Tuning a minibinder against the putative hydrolase YfiT

The starting design was a 65-residue minibinder, a loop followed by three helices, modelled against YfiT, a putative metal-dependent hydrolase from Thermaceae.

Target sequence: MNPYVSRILERLGPRDPLAVLQETPRRLEALAPALYARAEQSYSPGKWTARQILCHLADTELGLGFRLRQIAAGVETVQAFDQEAWAQRYSGLSLELALRSFLALRSWNLAWLQGLDRAVWGRSYHHPERGLESFELAVRLWAGHDLNHLEQLEQITAHPSA

Starting design: RRFFDIFDPYSLEDILEDAERRRRRSARRGSDDADEDEEEFEMLAEMARRSGSPRLRRFLARLLG

Folding the sequences together gives this model.
Amino acid sequence: MNPYVSRILERLGPRDPLAVLQETPRRLEALAPALYARAEQSYSPGKWTARQILCHLADTELGLGFRLRQIAAGVETVQAFDQEAWAQRYSGLSLELALRSFLALRSWNLAWLQGLDRAVWGRSYHHPERGLESFELAVRLWAGHDLNHLEQLEQITAHPSA
Amino acid sequence: RRFFDIFDPYSLEDILEDAERRRRRSARRGSDDADEDEEEFEMLAEMARRSGSPRLRRFLARLLG
């Protein structure tokens, strides 16, 4: 198994991925006042700032929302994102805009997912880097990705460096 | 060039650091896990090399140096 996938799934652990995806908006809203105050602070030297992380979460939400819809429609091979290339555009975007965009996209994606035939969760697709995957695995990775970035954001809010 | 769509390079850096710490810990103890932890680290390092990201390559070089 791809060890990066294994590490993300380990972070998710026994949790229900839908429960994690549903809770993330509340956790971000609780962090938001501190994140606004520390938008340009990173969780470690040379890593993304809170603003960049939120921009990335919004972009990933857009990209995964599209990907999952394509898989549900019968697409057999997905295209990978170039998140570093996308991040080149973040300098003109505010944390507030990124947070609002993420919250709206997550709400839209969850409503769509909840209306989906559960049989679709077993559908397979090909990822160009990782190989054969299932819709269910994609949802679990989505939830683990949330937890990873929430940890980074919590580090920013918990330890003032200024 | 390959990209790690939901596996952003900064998360991979954090995982690489933890895998290196785990690898060193297992080697110090001489445990049966040492081979598995070495294999995990080498697979993660190969992902970073294949990414085509200059940042990940520089990061990996610093981690190994």
């Amino acid at each position: 198994m791809n060890p990066y996938v294994s590490r993300i799934l380990e972070r998710l652990g026994p949790r229900d991925p839908l429960a994690v995806l549903q809770e993330t908006p509340r956790r971000l809203e609780a962090l938001a006042p501190a994140l606004y105050a520390r938008a340009e602070q990173s969780y470690s030297p040379g890593k993304w700032t809170a603003r960049q992380i939120l921009c990335h979460l919004a972009d990933t939400e857009l990209g995964l929302g599209f990907r999952l819809r394509q898989i549900a429609a019968g697409v057999e091979t997905v295209q990978a994102f170039d998140q570093e290339a996308w991040a080149q555009r973040y300098s003109g975007l505010s944390l507030e805009l990124a947070l609002r965009s993420f919250l709206a996209l997550r709400s839209w994606n969850l409503a769509w997912l909840q209306g989906l035939d559960r049989a679709v969760w077993g559908r397979s697709y090909h990822h160009p880097e990782r190989g054969l995957e299932s819709f269910e695995l994609a949802v679990r990775l989505w939830a683990g990705h949330d937890l990873n970035h929430l940890e980074q954001l919590e580090q920013i809010t918990a330890h003032p460096s200024a | 060039r390959r990209f790690f769509d939901i596996f952003d390079p900064y998360s991979l850096e954090d995982i690489l650091e933890d895998a290196e710490r785990r690898r060193r810990r297992s080697a110090r103890r001489g445990s049966d896990d040492a081979d598995e932890d070495e294999e995990e680290f080498e697979m993660l390092a190969e992902m970073a090399r294949r990414s085509g990201s200059p940042r990940l390559r520089r990061f990996l070089a610093r981690l190994l140096g």

The binder's N-terminal loop lay across the target, with D5 paired with target R67 and R130, I6 against target L64, L141 and H145, and F7 against target Y4 and V5. Its first helix ran past target K47, Y43 and R7, while its second rested on target P3 and Y4.

Every structure here was computed, and every verdict on binding came from a prediction about the interface, with nothing measured. Each mutant was built on the best design so far, the current lead, and compared with it.

The mutation D14Y was predicted to be strongly affinity-reducing. In the binder's first helix, D14 had nestled against target Y43, hydrogen bonded to it and formed a salt bridge with target K47. Tyrosine brought bulk and removed the charge, either of which could have upset that arrangement. The mutant could not be placed reliably on the target, so its contacts were unknown.

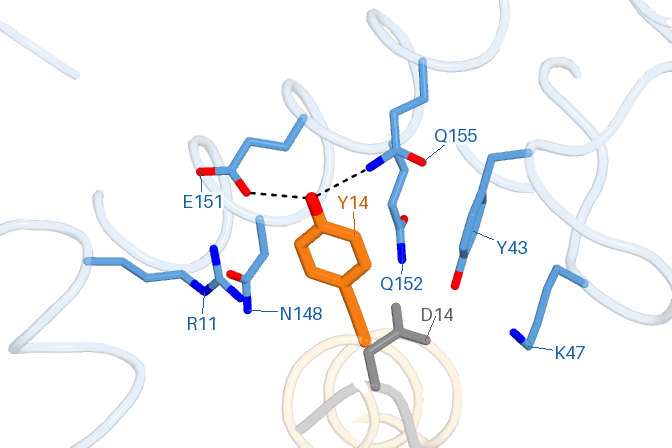
D14Y near target Y43, K47, N148 and Q152, with the old side chain in gray, the new one in orange and target residues in blue. In every panel, a dashed line is a polar contact in that particular model; the text counts only contacts that most of the models share.

With D14N, predicted affinity was diminished versus the current lead. Asparagine has nearly the shape of aspartate but no charge, and it only grazed target Y43, N148 and Q152. Both the salt bridge to target K47 and the hydrogen bond to Y43 were gone, suggesting that a similar outline could not stand in for the carboxylate.

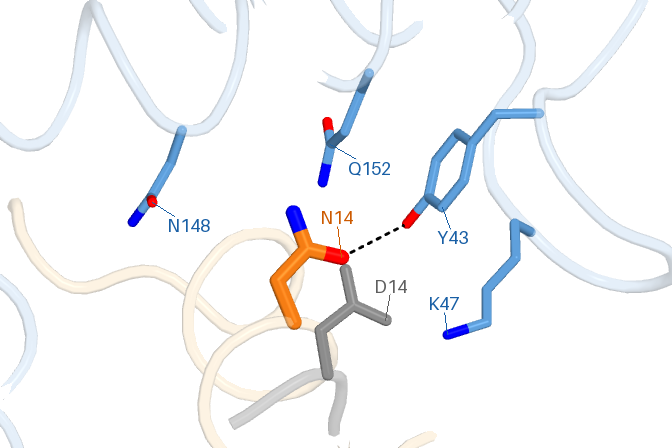
D14N with target Y43, K47, N148 and Q152.

The computed binding outcome for F3K was a wash. In the binder's loop, F3 had leaned on target F81 and D82, whereas lysine merely brushed target D82 and E129, forming no salt bridge with either acid. The ring's contacts seemed dispensable, and the current lead stayed as it was.

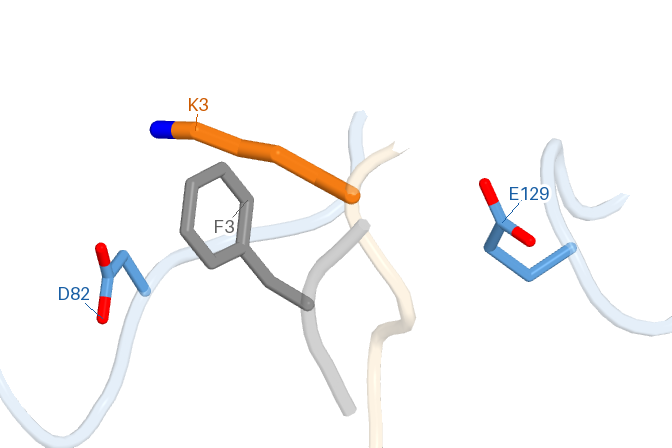
F3K beside target D82 and E129, with the old binder laid onto the new pose.

The predicted effect of F7W on binding was neutral. The binder's F7 had sat among target Y4, V5, R130 and L141. Tryptophan held on to Y4 and R130, and kept the backbone hydrogen bond to target Q83, but let go of V5 and L141. Binder D5 also lost its backbone bond to Q83. The larger ring was apparently tolerated without fitting any better, and it was not carried forward.

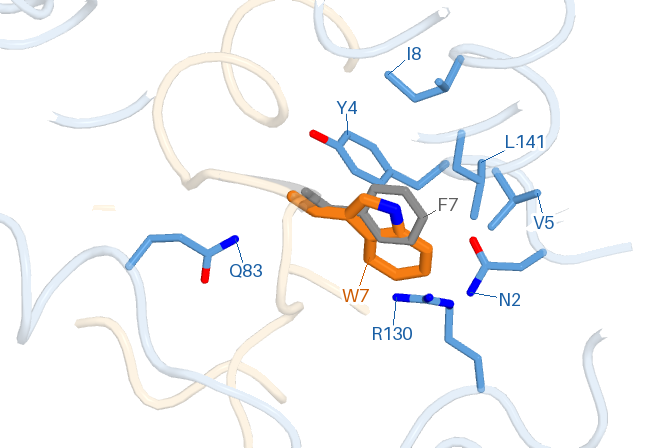
F7W among target Y4, V5, Q83, R130 and L141.

In terms of predicted binding, E13A made the binder inferior to the current lead. E13, in the binder's first helix, had lain along target K47 and formed a salt bridge with it, but alanine hardly reached the lysine. Binder E17 picked up a bridge to K47 instead, while binder I6 lost touch with target L64 and binder R55 lost its hydrogen bond to the backbone of target G46. The substitute bridge seemed not to cover those losses.

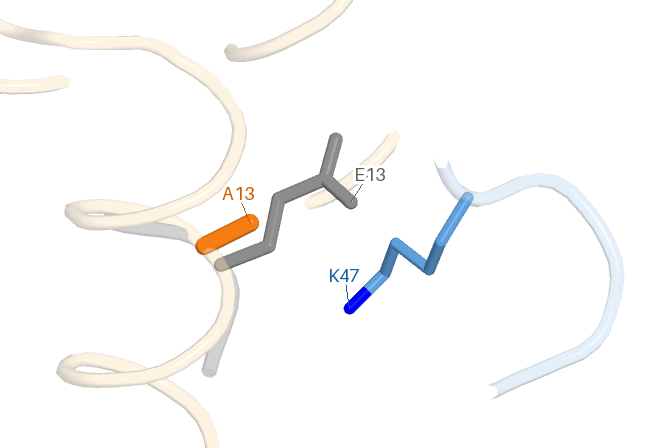
E13A next to target K47.

P9R came out as affinity-reducing in the prediction. The binder's P9 had rested against target E84, and arginine kept that contact while adding a salt bridge. However, the hydrogen bonds from binder F7's backbone to target Q83 and from binder S53 to target E84 disappeared. Proline restricts the backbone, and here at the start of the first helix it may have been holding the loop in a shape worth more than the new charge pair.

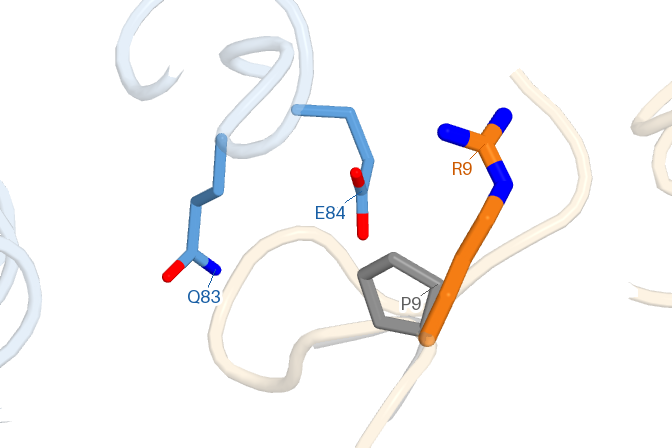
P9R with target Q83 and E84.

For D14T, predicted affinity fell far below that of the current lead, and no trustworthy bound arrangement emerged. Threonine can hydrogen bond, but it is uncharged, branches close to the backbone and sits less comfortably in a helix. It was probably a poor substitute for the aspartate that had engaged target Y43 and K47 together.

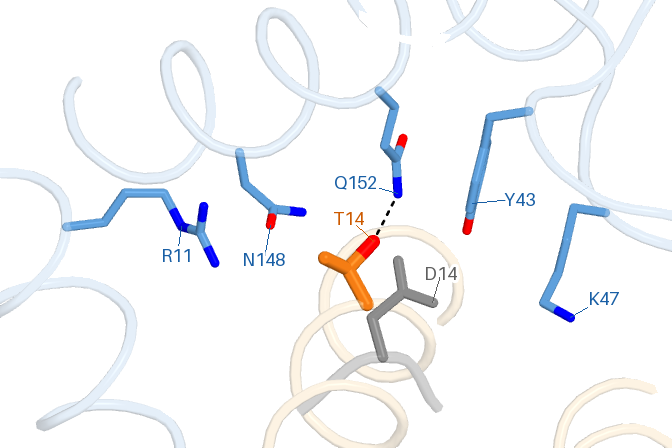
D14T near target Y43, K47, N148 and Q152.

The predicted outcome for Y10N, set against the current lead, was a gain. In the binder's first helix, Y10 had lain against target K47 and W48. Asparagine kept both contacts and added a hydrogen bond to the backbone of W48. A short amide seemed to suit this spot because it could meet a main-chain partner that the long aromatic side chain had left unused. This mutant became the current lead.

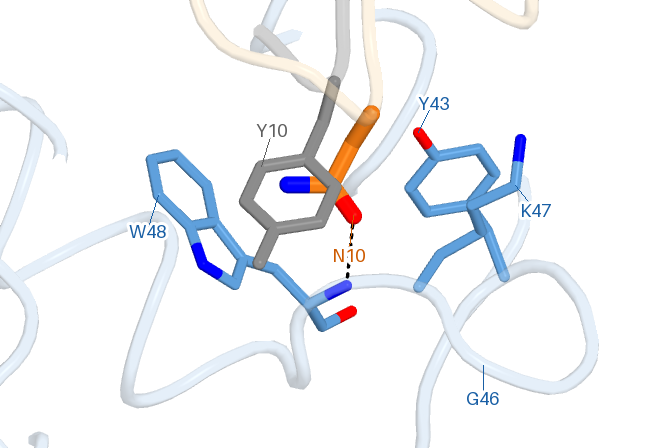
Y10N with target Y43, G46, K47 and W48.

The modelled effect of D8Q on binding was detrimental. At the end of the binder's loop, D8 had touched target W48, and the longer glutamine reached target H56, Q83 and H149 as well. Touching more of the target did not help. The lost negative charge may have mattered, as may aspartate's knack for stabilizing the start of a helix.

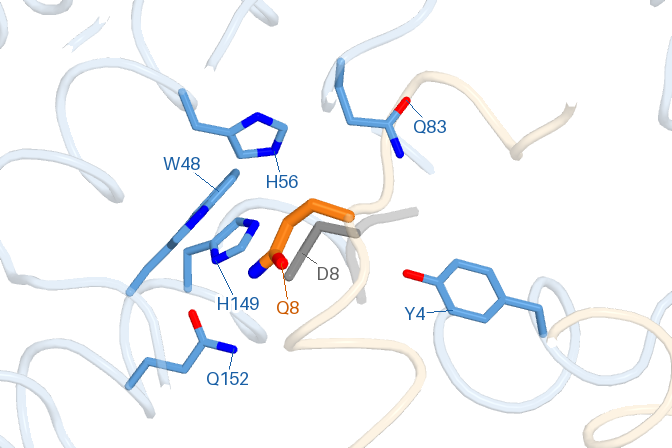
D8Q among target W48, H56, Q83 and H149.

F3Y left the binder on par with the current lead in predicted binding. Tyrosine gave up the phenylalanine's seat on target F81 and D82 and only skimmed target D82 and E129, while binder D5 gained a hydrogen bond to the backbone of F81. As with lysine, the side chain at this position seemed to matter little. The lead kept F3.

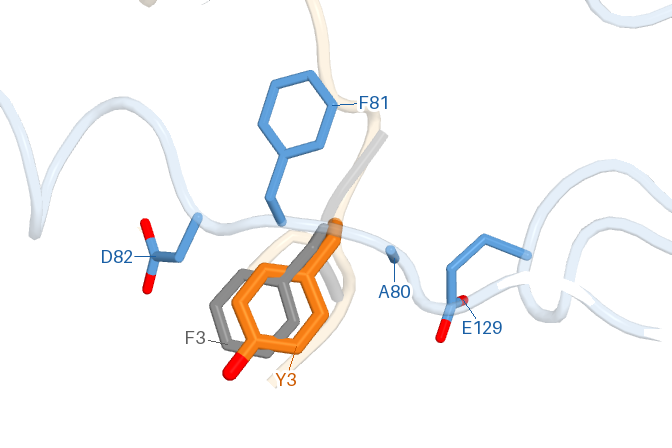
F3Y with target A80, F81, D82 and E129.

E40Q was predicted to be affinity-neutral. In the binder's second helix, E40 had formed a salt bridge with target R7, and glutamine made only glancing contact with that arginine. This bridge appeared expendable, perhaps because binder D18 was also placed to pair with R7. The mutation was not kept.

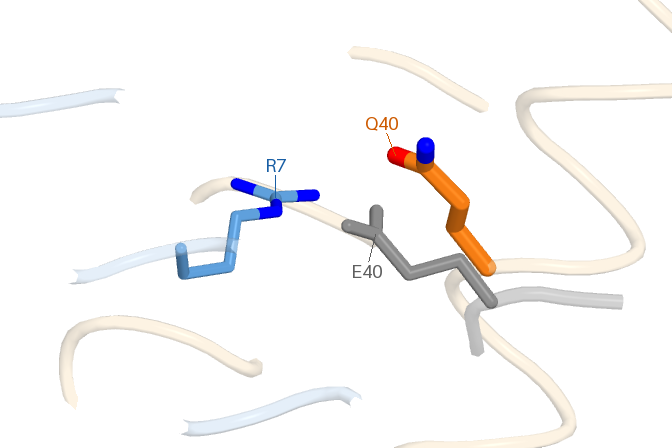
E40Q beside target R7.

With R55S, the current lead's predicted affinity was retained. R55, in the binder's third helix, had by now only a light touch on target G46 and K47, and serine made no lasting contact. Elsewhere, binder F7 gained contact with target N2, and binder D8 gained a backbone hydrogen bond to target Y4. Position 55 looked peripheral, and the lead was unchanged.

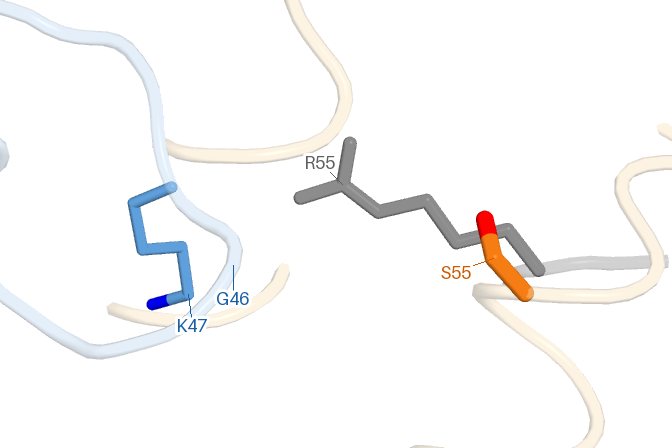
R55S near target G46 and K47.

The predicted outcome for D14G was a heavy loss. In the current lead, D14 had hydrogen bonded to target Q152 as well as Y43, alongside its salt bridge to target K47. Glycine has no side chain to do any of this and tends to loosen helices, and the mutant had no dependable placement on the target. With large, small and similarly shaped replacements all faring worse, the missing carboxylate was the likeliest common cause.

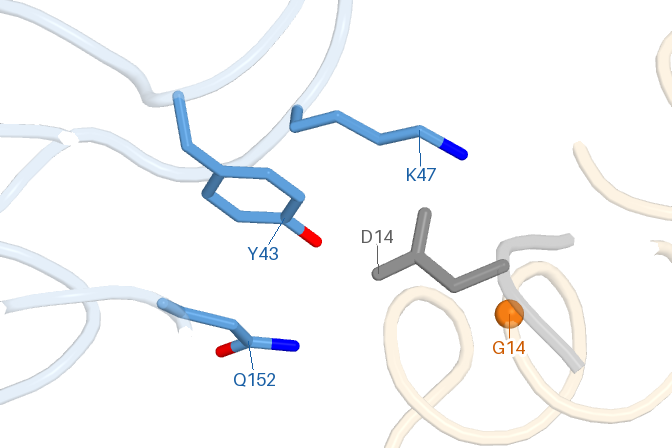
D14G with target Y43, K47 and Q152.

The computed effect of I15F on binding was favorable. In the binder's first helix, I15 had touched target Y4 and R7, and phenylalanine kept both while extending to target I8 and N148. The binder's loop also resettled: F3 gained a backbone-to-backbone hydrogen bond with target Q83 and contact with target E84, and F4 came against target A80, although P9 left E84. The broad ring probably filled this patch more completely, and the loop's new contacts may have helped too. This mutant, carrying Y10N as well, became the current lead.

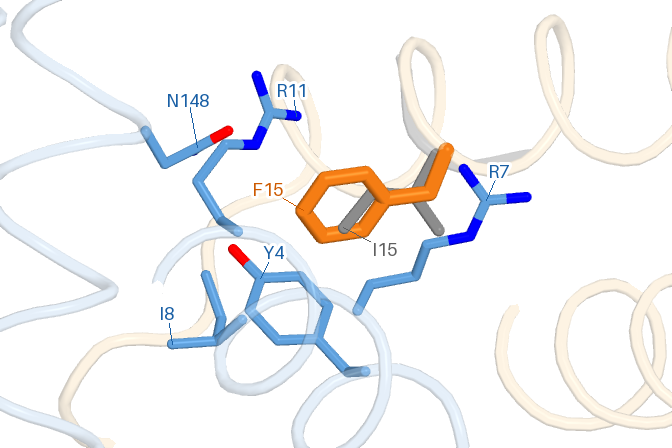
I15F among target Y4, R7, I8, R11 and N148.

In modelled binding, D5G was inferior to the current lead. The binder's D5 had formed salt bridges with target R67 and R130, hydrogen bonded to target H127 and the backbone of F81, and touched target A80. Glycine managed only a backbone hydrogen bond to target Q83. Binder F3 lost its hold on target Q83 and E84, and binder F4 left A80. New contacts from binder L44, S53 and R55 did not make up the difference, suggesting that the aspartate anchored this whole stretch of loop.

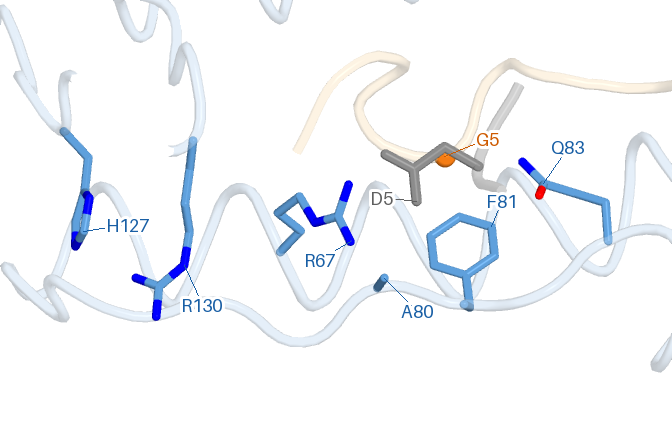
D5G with target R67, A80, F81, Q83, H127 and R130.

The prediction for D8N was reduced affinity. Binder D8 now hydrogen bonded to target Y4 through both backbone and side chain, and touched target W48. Asparagine did all the same things, so the contacts did not explain the drop. Since glutamine had also fared worse, the negative charge itself was plausibly what this position needed.

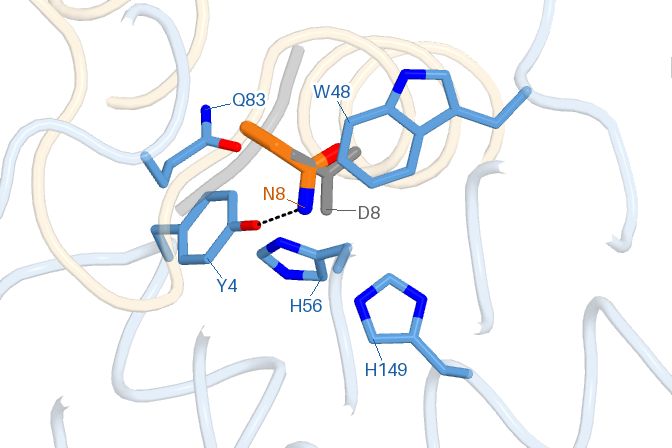
D8N among target Y4, W48, H56, Q83 and H149.

With F4R, predicted affinity slipped below that of the current lead. In the binder's loop, F4 had spread over target A80, D82 and E129, while arginine kept only D82, forming a salt bridge with it. Binder F3 lost its contacts with target Q83 and E84, and binder D5 lost its backbone pairing with target F81. Fresh contacts from binder I6, P9 and L44 did not compensate. The ring may have helped to seat the loop in a way the charge pair could not.

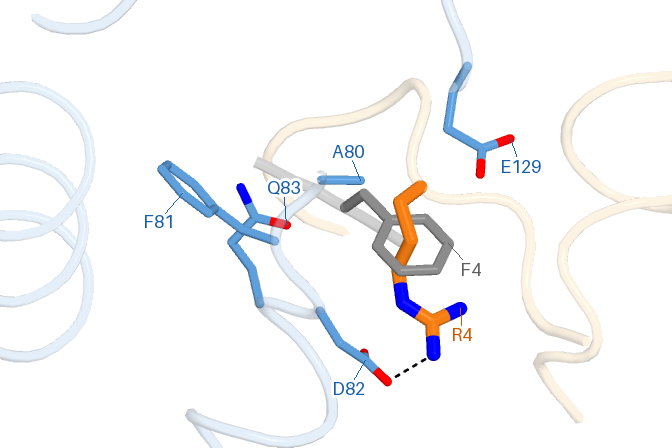
F4R with target A80, F81, D82, Q83 and E129.

The best design overall carried Y10N and I15F. It was predicted to bind far better than the starting design, and its interface was modelled with confidence.

Final design: RRFFDIFDPNSLEDFLEDAERRRRRSARRGSDDADEDEEEFEMLAEMARRSGSPRLRRFLARLLG

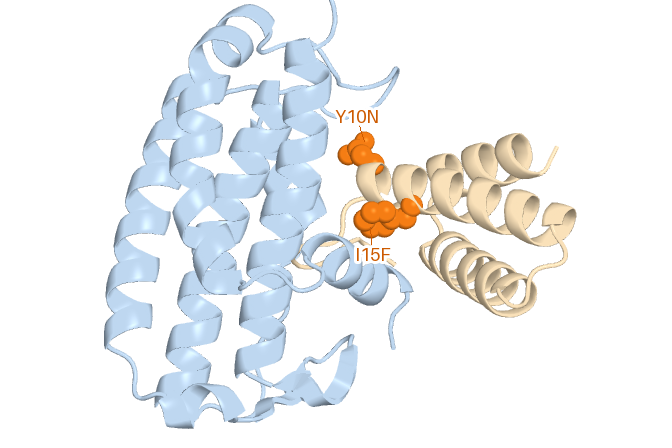
The whole final complex, with the target in pale blue, the binder in pale orange and the side chains that differ from the start as orange spheres.

For this target, the predictions favored a binder whose loop and first helix carried the interface through well-placed acids. Binder position 14 was the most sensitive, calling for aspartate against target Y43, K47 and Q152. They also favored aspartate at binder position 5, facing target R67, R130 and H127, aspartate at 8, beside target Y4 and W48, and glutamate at 13, along target K47.

Around those acids, the predictions favored a short amide at binder position 10 to meet the backbone of target W48, and an aromatic ring at 15 to cover target Y4, R7 and I8. Phenylalanine at binder position 4 and proline at 9 were worth keeping, and either phenylalanine or tryptophan served at 7. Binder positions 3, 40 and 55 tolerated the substitutions tried, though all were tested before I15F was in place.

What the predictions disfavored was neutralizing the key acids, even with a look-alike amide, or trading the binder's F4 or P9 for an arginine. In both arginine mutants, a new salt bridge came with the loss of backbone hydrogen bonds along the loop, and predicted binding fell.